# A minibinder against a Desulfobaculum MarR regulator

The surface this binder covers is mostly helical, with broad hydrophobic stretches interspersed with charged and polar side chains. It belongs to a MarR family transcriptional regulator from Desulfobaculum, annotated as a regulator for hemolysin, and the 77-residue binder meets it with three helices. All structures and effects on binding here are a model's predictions, presumably sensible but not measured.

Target sequence: MGKGKVEPLEDAPLNLGYAVADVAKSWRSLLDEKMKPLGMSGARWIALICLHDFGPTSQKELAEAIGVEGPTLVRLLDRLEQDGWVKRKVCPTDRRVKMIEIQEKAYAFLDQFINIAQGIKDCITKDIPSKDLMTTLSVLITLRDRLHELNSTST

Starting binder: EELSEEEKEEIRRVRLELLRDAFQAELEYERGESSSSSSSSSAENFLAALAYLLGFFAFFFQDDRFFLAFLEFRRSR

The predicted pose of the binder on its target:
Amino acid sequence: MGKGKVEPLEDAPLNLGYAVADVAKSWRSLLDEKMKPLGMSGARWIALICLHDFGPTSQKELAEAIGVEGPTLVRLLDRLEQDGWVKRKVCPTDRRVKMIEIQEKAYAFLDQFINIAQGIKDCITKDIPSKDLMTTLSVLITLRDRLHELNSTST
Amino acid sequence: EELSEEEKEEIRRVRLELLRDAFQAELEYERGESSSSSSSSSAENFLAALAYLLGFFAFFFQDDRFFLAFLEFRRSR
């Protein structure tokens, strides 16, 4: 490393990208540490949250809601059912339809997960005005939407 | 004060949209972790980071009143 001075940031747009990535990585790392003792990681908790918010639902409805292909969702649900998180039942009104119910084990997990996530949120957003958080969230959503738009123009 | 069924449905819809993107980002993270990650995929990394953070912020919407305030804030912009 040569002798140099620390200059003011000159690449603000690149610094924003690094800041977003760094916060996301730090948040993921902290959440993973907290969730490891509960035996849950990766995409599985997202599926449980979606089921919790919907209540009993069909596999088709869940696949549409979380935007995954049917075979991908089936593999996820097979693992969740094998491990006791959910149970699939035949719909009483249409035996070709399977309904998904989260089990007591999953409710206990979701309570702990929600509390942990809220605790982290409260800690890291302490003393940040709500308006600043809303502005930040709005900007991030706008950036995401513009990136999605650029990707979709290649159809 | 109770929310209308229409307000509750709007909250659910937007929360699920945020969680959907986070789910996709998590799947890509798990698949791509070991094989071809590089600085040349910086735009994909940024989109994945955005999606993950927005899924995290879906927990702010556990309180429907905060979520409605956010939707109103965004609509006024």

Each variant carries one or more edits to the binder and is compared with the parent, the best design up to that point.

## Helix 2 and the target's C-terminal helix

The first variant makes L50I in helix 2, where the binder's Leu50 touches the target's Val20, Leu140, Leu143 and Arg144. The edit is expected to enhance affinity, and the variant becomes the parent. Ile50 keeps only Leu140 and Leu143, while the binder's Leu53 gains contact with the target's Leu140. The β-branched side chain may let its neighbours settle better into this hydrophobic patch.

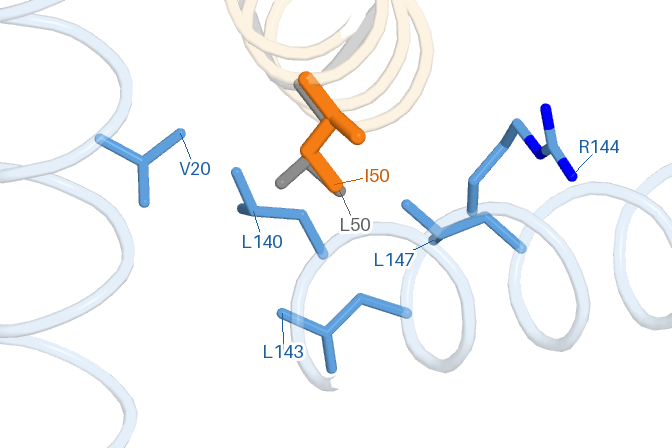
L50I beside the target's Val20, Leu140, Leu143 and Arg144, with the old side chain gray, the new one orange and target residues blue. In every panel, a dashed line is a polar contact in that particular model; the discussion ignores those that don't recur across predictions.

Next come L16I, L47F, F57I and F73L together. On the target, the binder's Leu16 touches Phe54 and Ala65; Leu47 touches Arg144, Leu147 and His148; Phe57 meets Leu133, Thr136 and Leu137; and Phe73 meets Met134 and Thr135. This variant ranks far lower. Every replacement loses partners, with Ile57 retaining only Leu137, and the binder's Arg15 loses its salt bridge to the target's Asp53. Thinner packing at several sites is a plausible cause, though no edit can be singled out.

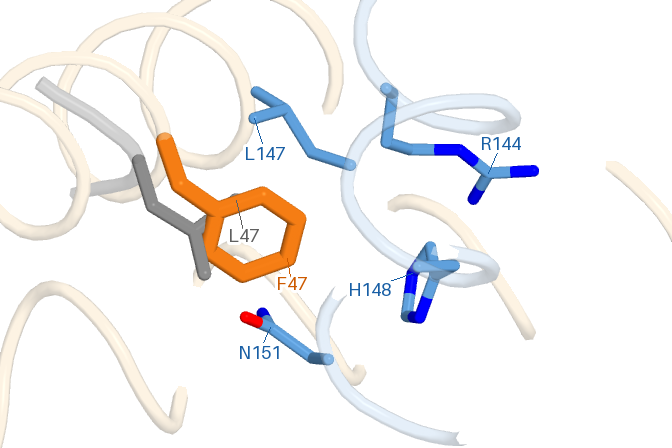
L47F beside the target's Arg144, Leu147, His148 and Asn151.

## Around the target's Trp27 and Arg28

A22H replaces an alanine in helix 1 that only grazes the target's Ile46. The variant ranks higher and is carried forward. His22 rests against Ile46, so its ring probably fills space that a methyl group leaves empty.

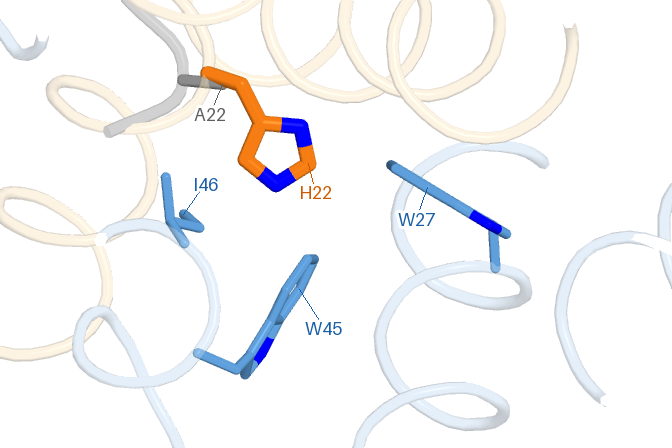
A22H with the target's Trp27, Trp45 and Ile46.

In helix 2, the binder's Tyr52 lies against the target's Arg28 and hydrogen-bonds to it. Y52D leaves predicted affinity about the same, so the parent stays. Asp52 forms a salt bridge with Arg28, but the ring's packing is gone, as is the bridge from the binder's Asp21 to the target's Arg144. Gains and losses may cancel.

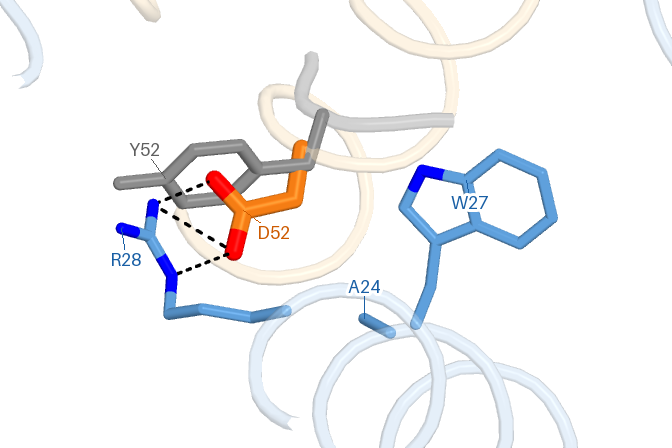
Y52D with the target's Ala24, Trp27 and Arg28.

Another variant combines E26Q, Y29R, F60S and F73M. The binder's Glu26 forms a salt bridge with the target's Arg28, which Tyr29 also touches. Phe60 contacts the target's Trp27, Leu31, Ala117, Ile120 and Lys121, and Phe73 its Met134 and Thr135. Together these edits are expected to enhance affinity, and all enter the parent.

The contacts do not readily explain the gain. Gln26 gives up the salt bridge, Arg29 brings a like charge near Arg28, Ser60 keeps only Ala117 and Lys121, and Met73 only Met134. The binder's Phe59 and Gln62 do reach the target's Leu31 and Ile114, respectively, so removing the ring at position 60 may make room for its neighbours.

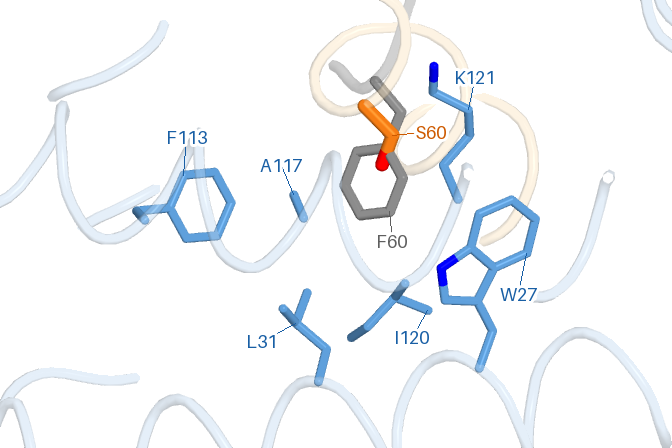
F60S among the target's Trp27, Leu31, Ala117, Ile120 and Lys121.

## Along the target's Leu137 and Ser138

L18F enlarges a helix 1 leucine that touches the target's Leu137 and Ile141. The ranking is essentially unchanged, and the edit is not kept. Phe18 meets the same residues, suggesting that this patch accepts a ring but has no particular use for one.

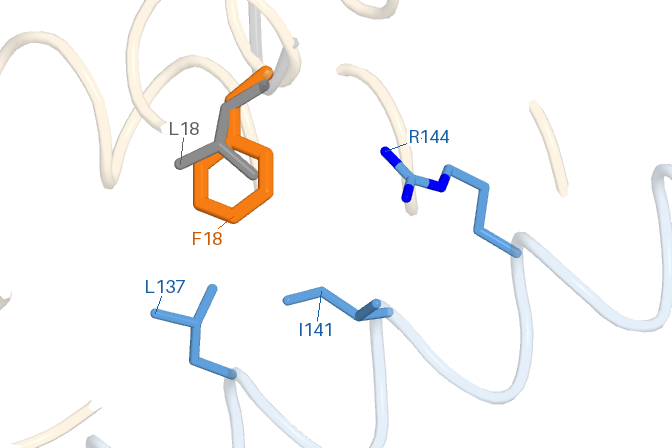
L18F near the target's Leu137, Ile141 and Arg144.

At the binder's C terminus, Arg77 hydrogen-bonds to the target's Ser138. With R77Q, expected affinity holds steady and the parent is retained. Gln77 hardly reaches Ser138. A hydrogen bond from a chain end may be worth little, since water can supply a similar one.

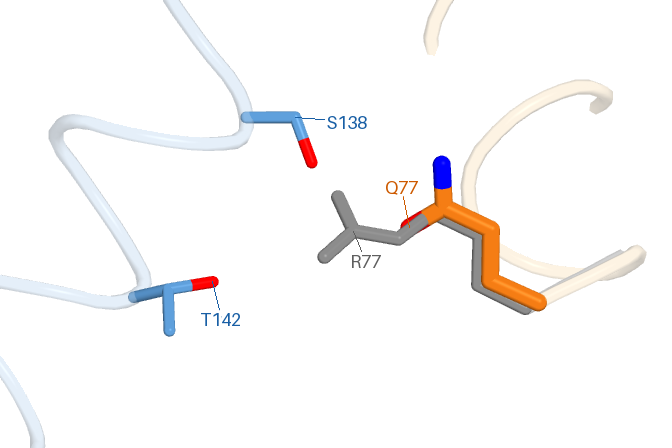
R77Q near the target's Ser138 and Thr142.

## The body and end of helix 2

R29Y, I50L and S60F restore three starting residues. In the parent, Arg29 sits near the target's Arg28, Ile50 touches its Leu140 and Leu143, and Ser60 its Ala117 and Lys121. The combination is expected to reduce affinity and is dropped. Leu50 and Phe60 regain old partners, but the binder's Phe59 loses the target's Leu31, and Gln62 loses Ile114 and Gln118. This fits the idea of crowding at position 60, although undoing L50I could by itself account for the decline.

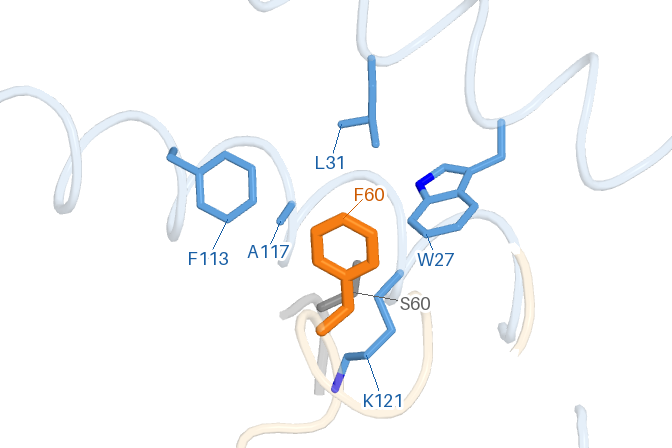
S60F among the target's Trp27, Leu31, Ala117 and Lys121.

F59Y adds a hydroxyl to a ring nestled among the target's Leu31, Trp45, Ile49, Phe113 and Ala117. The variant ranks level with the parent, which stays. Tyr59 hydrogen-bonds to the target's Trp27 and keeps most of the packing, though not Ile49. The bond may only repay the cost of taking the hydroxyl out of water.

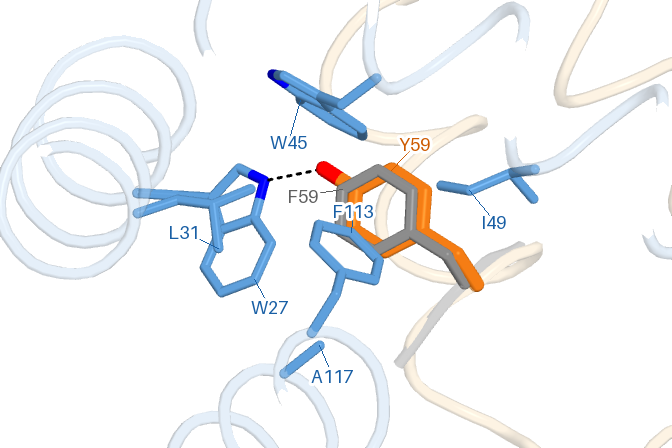
F59Y among the target's Trp27, Leu31, Trp45, Ile49, Phe113 and Ala117.

L16A, L53I and R74L change one residue in each helix. The binder's Leu16 touches the target's Phe54 and Ala65, Leu53 contacts its Val23, Ala24, Trp27 and Leu140, and Arg74 hydrogen-bonds to its Ser138. The variant ranks lower and is set aside. Ala16 loses Ala65, Ile53 trades Trp27 for the target's Val20, and Leu74 cannot make arginine's hydrogen bonds. Any of these could contribute.

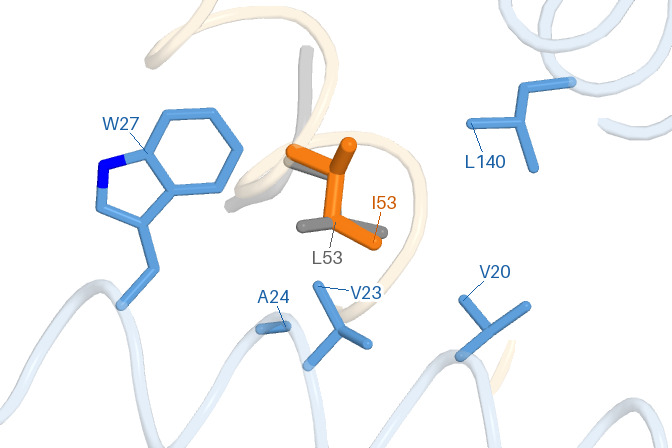
L53I with the target's Val20, Val23, Ala24, Trp27 and Leu140.

The next set is L18N, L53M, S60N and F61L. The binder's Leu18 covers the target's Leu137 and Ile141, Leu53 has the partners just described, Ser60 meets the target's Ala117 and Lys121, and the loop residue Phe61 touches its Lys121 and Leu133. These edits are expected to reduce affinity sharply. Asn18 leaves its hydrophobic patch to hydrogen-bond with the target's Arg144, Met53 loses Leu140, Asn60 loses Ala117, and Leu61 finds no stable partner. The likely problem is lost nonpolar contact that the new bond cannot offset.

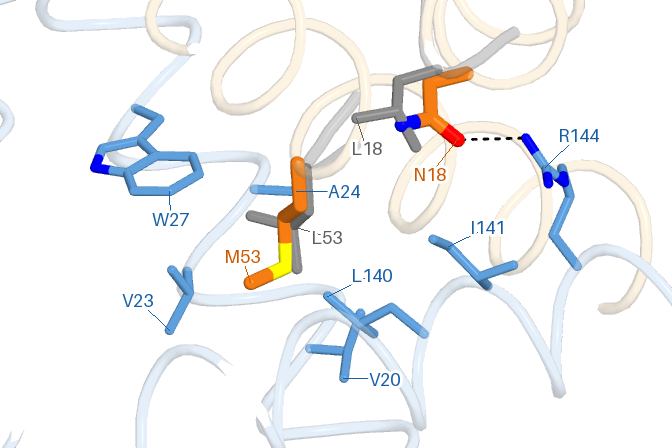
L53M and L18N with the target's Val23, Trp27, Leu140, Ile141 and Arg144.

## Helices 1 and 3 and their surroundings

E30D shortens a helix 1 glutamate that hydrogen-bonds to the backbone of the target's Ala43. Predicted affinity scarcely moves, and the parent stands. Asp30 makes the same bond, so either length of acid seems to serve.

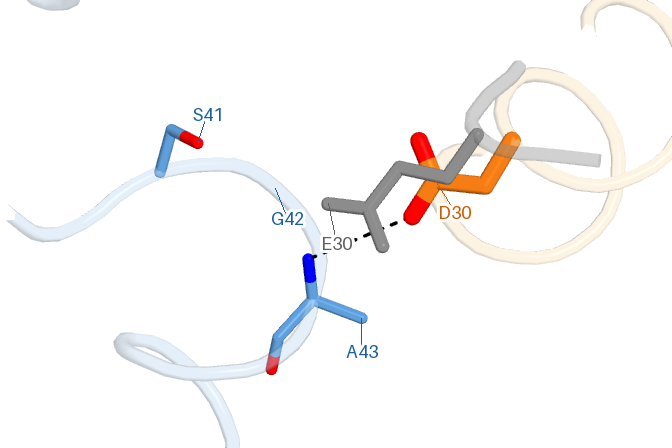
E30D beside the target's Ser41, Gly42 and Ala43.

R74T alters the helix 3 arginine that hydrogen-bonds to the side chain and backbone of the target's Ser138. This variant also ranks about the same and is not adopted. Thr74 only brushes Ser138, so those bonds appear dispensable. That shifts suspicion for the earlier decline with R74L toward L16A or L53I, though leucine is untested alone here.

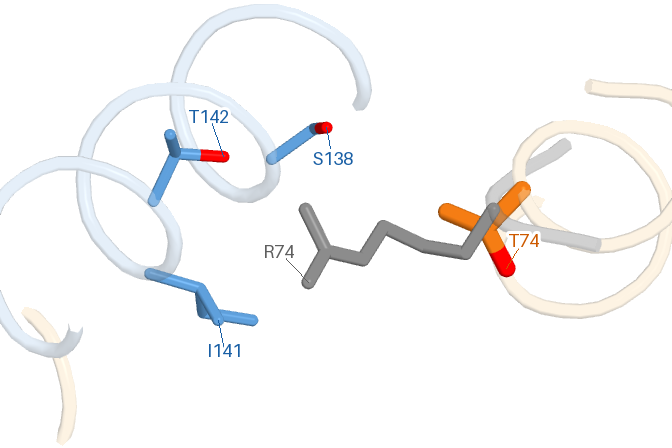
R74T near the target's Ser138, Ile141 and Thr142.

E17D, D21A and F23L all fall in helix 1. The binder's Glu17 is at the edge of the target's Arg144, Asp21 forms a salt bridge with that arginine, and Phe23 contacts the target's Ala43, Ile46, Ile66, Val68 and Leu76. The variant ranks higher and becomes the parent. Asp17 takes over the salt bridge, one helical turn from Ala21, and Leu23 keeps Ala43, Ile46 and Ile66. The binder's Arg12 also gains a hydrogen bond to the backbone of the target's Phe54. Helix 1 may sit more comfortably, but the edits' separate shares are unknown.

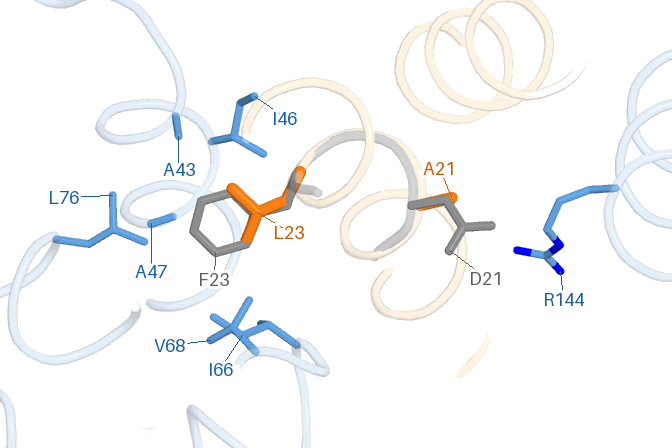
F23L and D21A with the target's Ala43, Ile46, Ile66, Val68, Leu76 and Arg144.

In helix 3, the binder's Ala69 touches the target's Met134. A69S makes no appreciable difference to predicted affinity and is not kept. Ser69 holds the same contact, as suits a side chain of similar size.

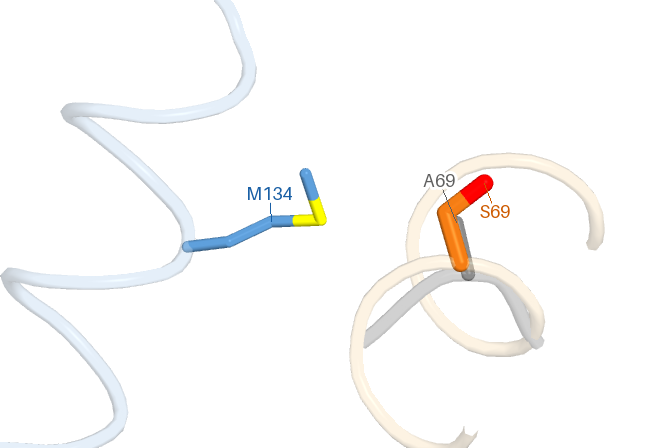
A69S beside the target's Met134.

L27M, S60Q and A69M introduce longer side chains. The binder's Leu27 touches the target's Ala43 and Thr72, Ser60 its Lys121, and Ala69 its Met134. The result ranks lower, leaving the parent in place. Met27 exchanges Ala43 for the target's Val68 and Leu76, Met69 stays on Met134, and Gln60 adds Ala117. As in the variant restoring Phe60, the binder's Gln62 loses the target's Ile114 and Gln118, again suggesting crowding without isolating it.

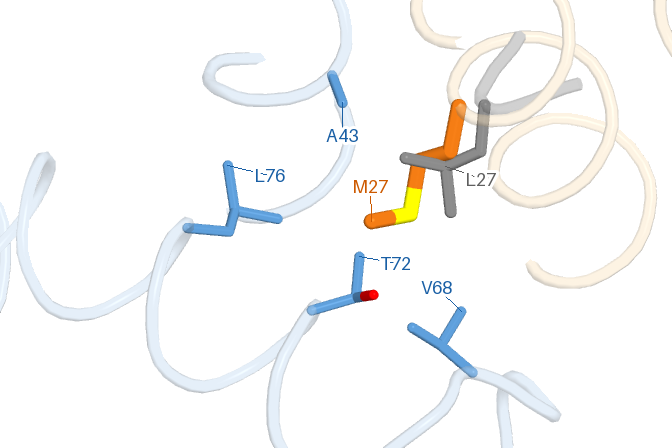
L27M with the target's Ala43, Val68, Thr72 and Leu76.

Q26Y, Y52R, L54Y and F66N are made together. The binder's Gln26 contacts the target's Gly42, Ala43 and Ile46; Tyr52 its Arg28; Leu54 its Leu140 and Arg144; and Phe66 its Leu133 and Met134. The variant is expected to reduce affinity greatly and is discarded. It cannot be placed reliably on the target, so its contacts are unknown. Crowding by the tyrosines, repulsion from Arg28 and lost hydrophobic cover on Met134 are all possibilities.

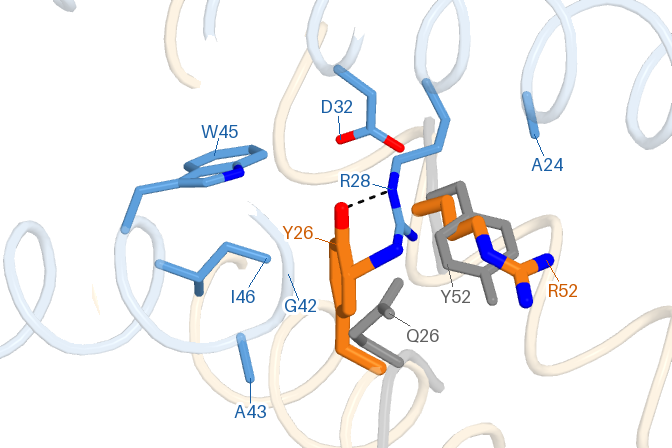
Q26Y and Y52R with the target's Arg28, Gly42, Ala43 and Ile46.

## The whole interface

The best design carries E17D, D21A, A22H, F23L, E26Q, Y29R, L50I, F60S and F73M. It ranks far higher than the start, and its interface is predicted with confidence.

Final binder: EELSEEEKEEIRRVRLDLLRAHLQAQLERERGESSSSSSSSSAENFLAAIAYLLGFFAFSFQDDRFFLAFLEMRRSR

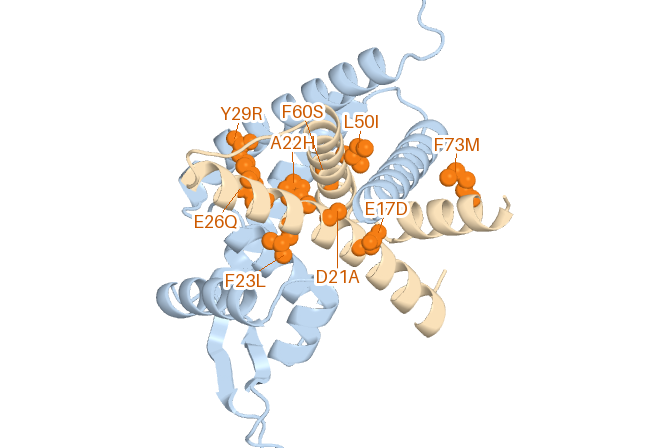
The final complex, with the target pale blue, the binder pale orange and side chains that differ from the start as orange spheres.

The predictions favor a well-fitted hydrophobic interface. The clearest preferences, each shown by a single edit, are isoleucine over leucine at binder position 50, against the target's Leu140 and Leu143, and histidine over alanine at 22, against its Ile46. Position 59 accepts either phenylalanine or tyrosine beside the target's Trp45 and Phe113, and position 18 takes leucine or phenylalanine over its Leu137 and Ile141.

Evidence from combined edits is less certain. It favors keeping the binder's leucines at 16, 47, 53 and 54 and phenylalanines at 57, 61 and 66, with a small serine at 60. It also favors aspartate at 17, facing the target's Arg144, together with alanine at 21 and leucine at 23.

The binder's polar contacts at 30, 52, 74 and 77 show latitude, and a new hydrogen bond or salt bridge does not by itself improve the ranking. The predictions argue against enlarging position 60, putting polar side chains over hydrophobic patches, and thinning the packing at several sites at once.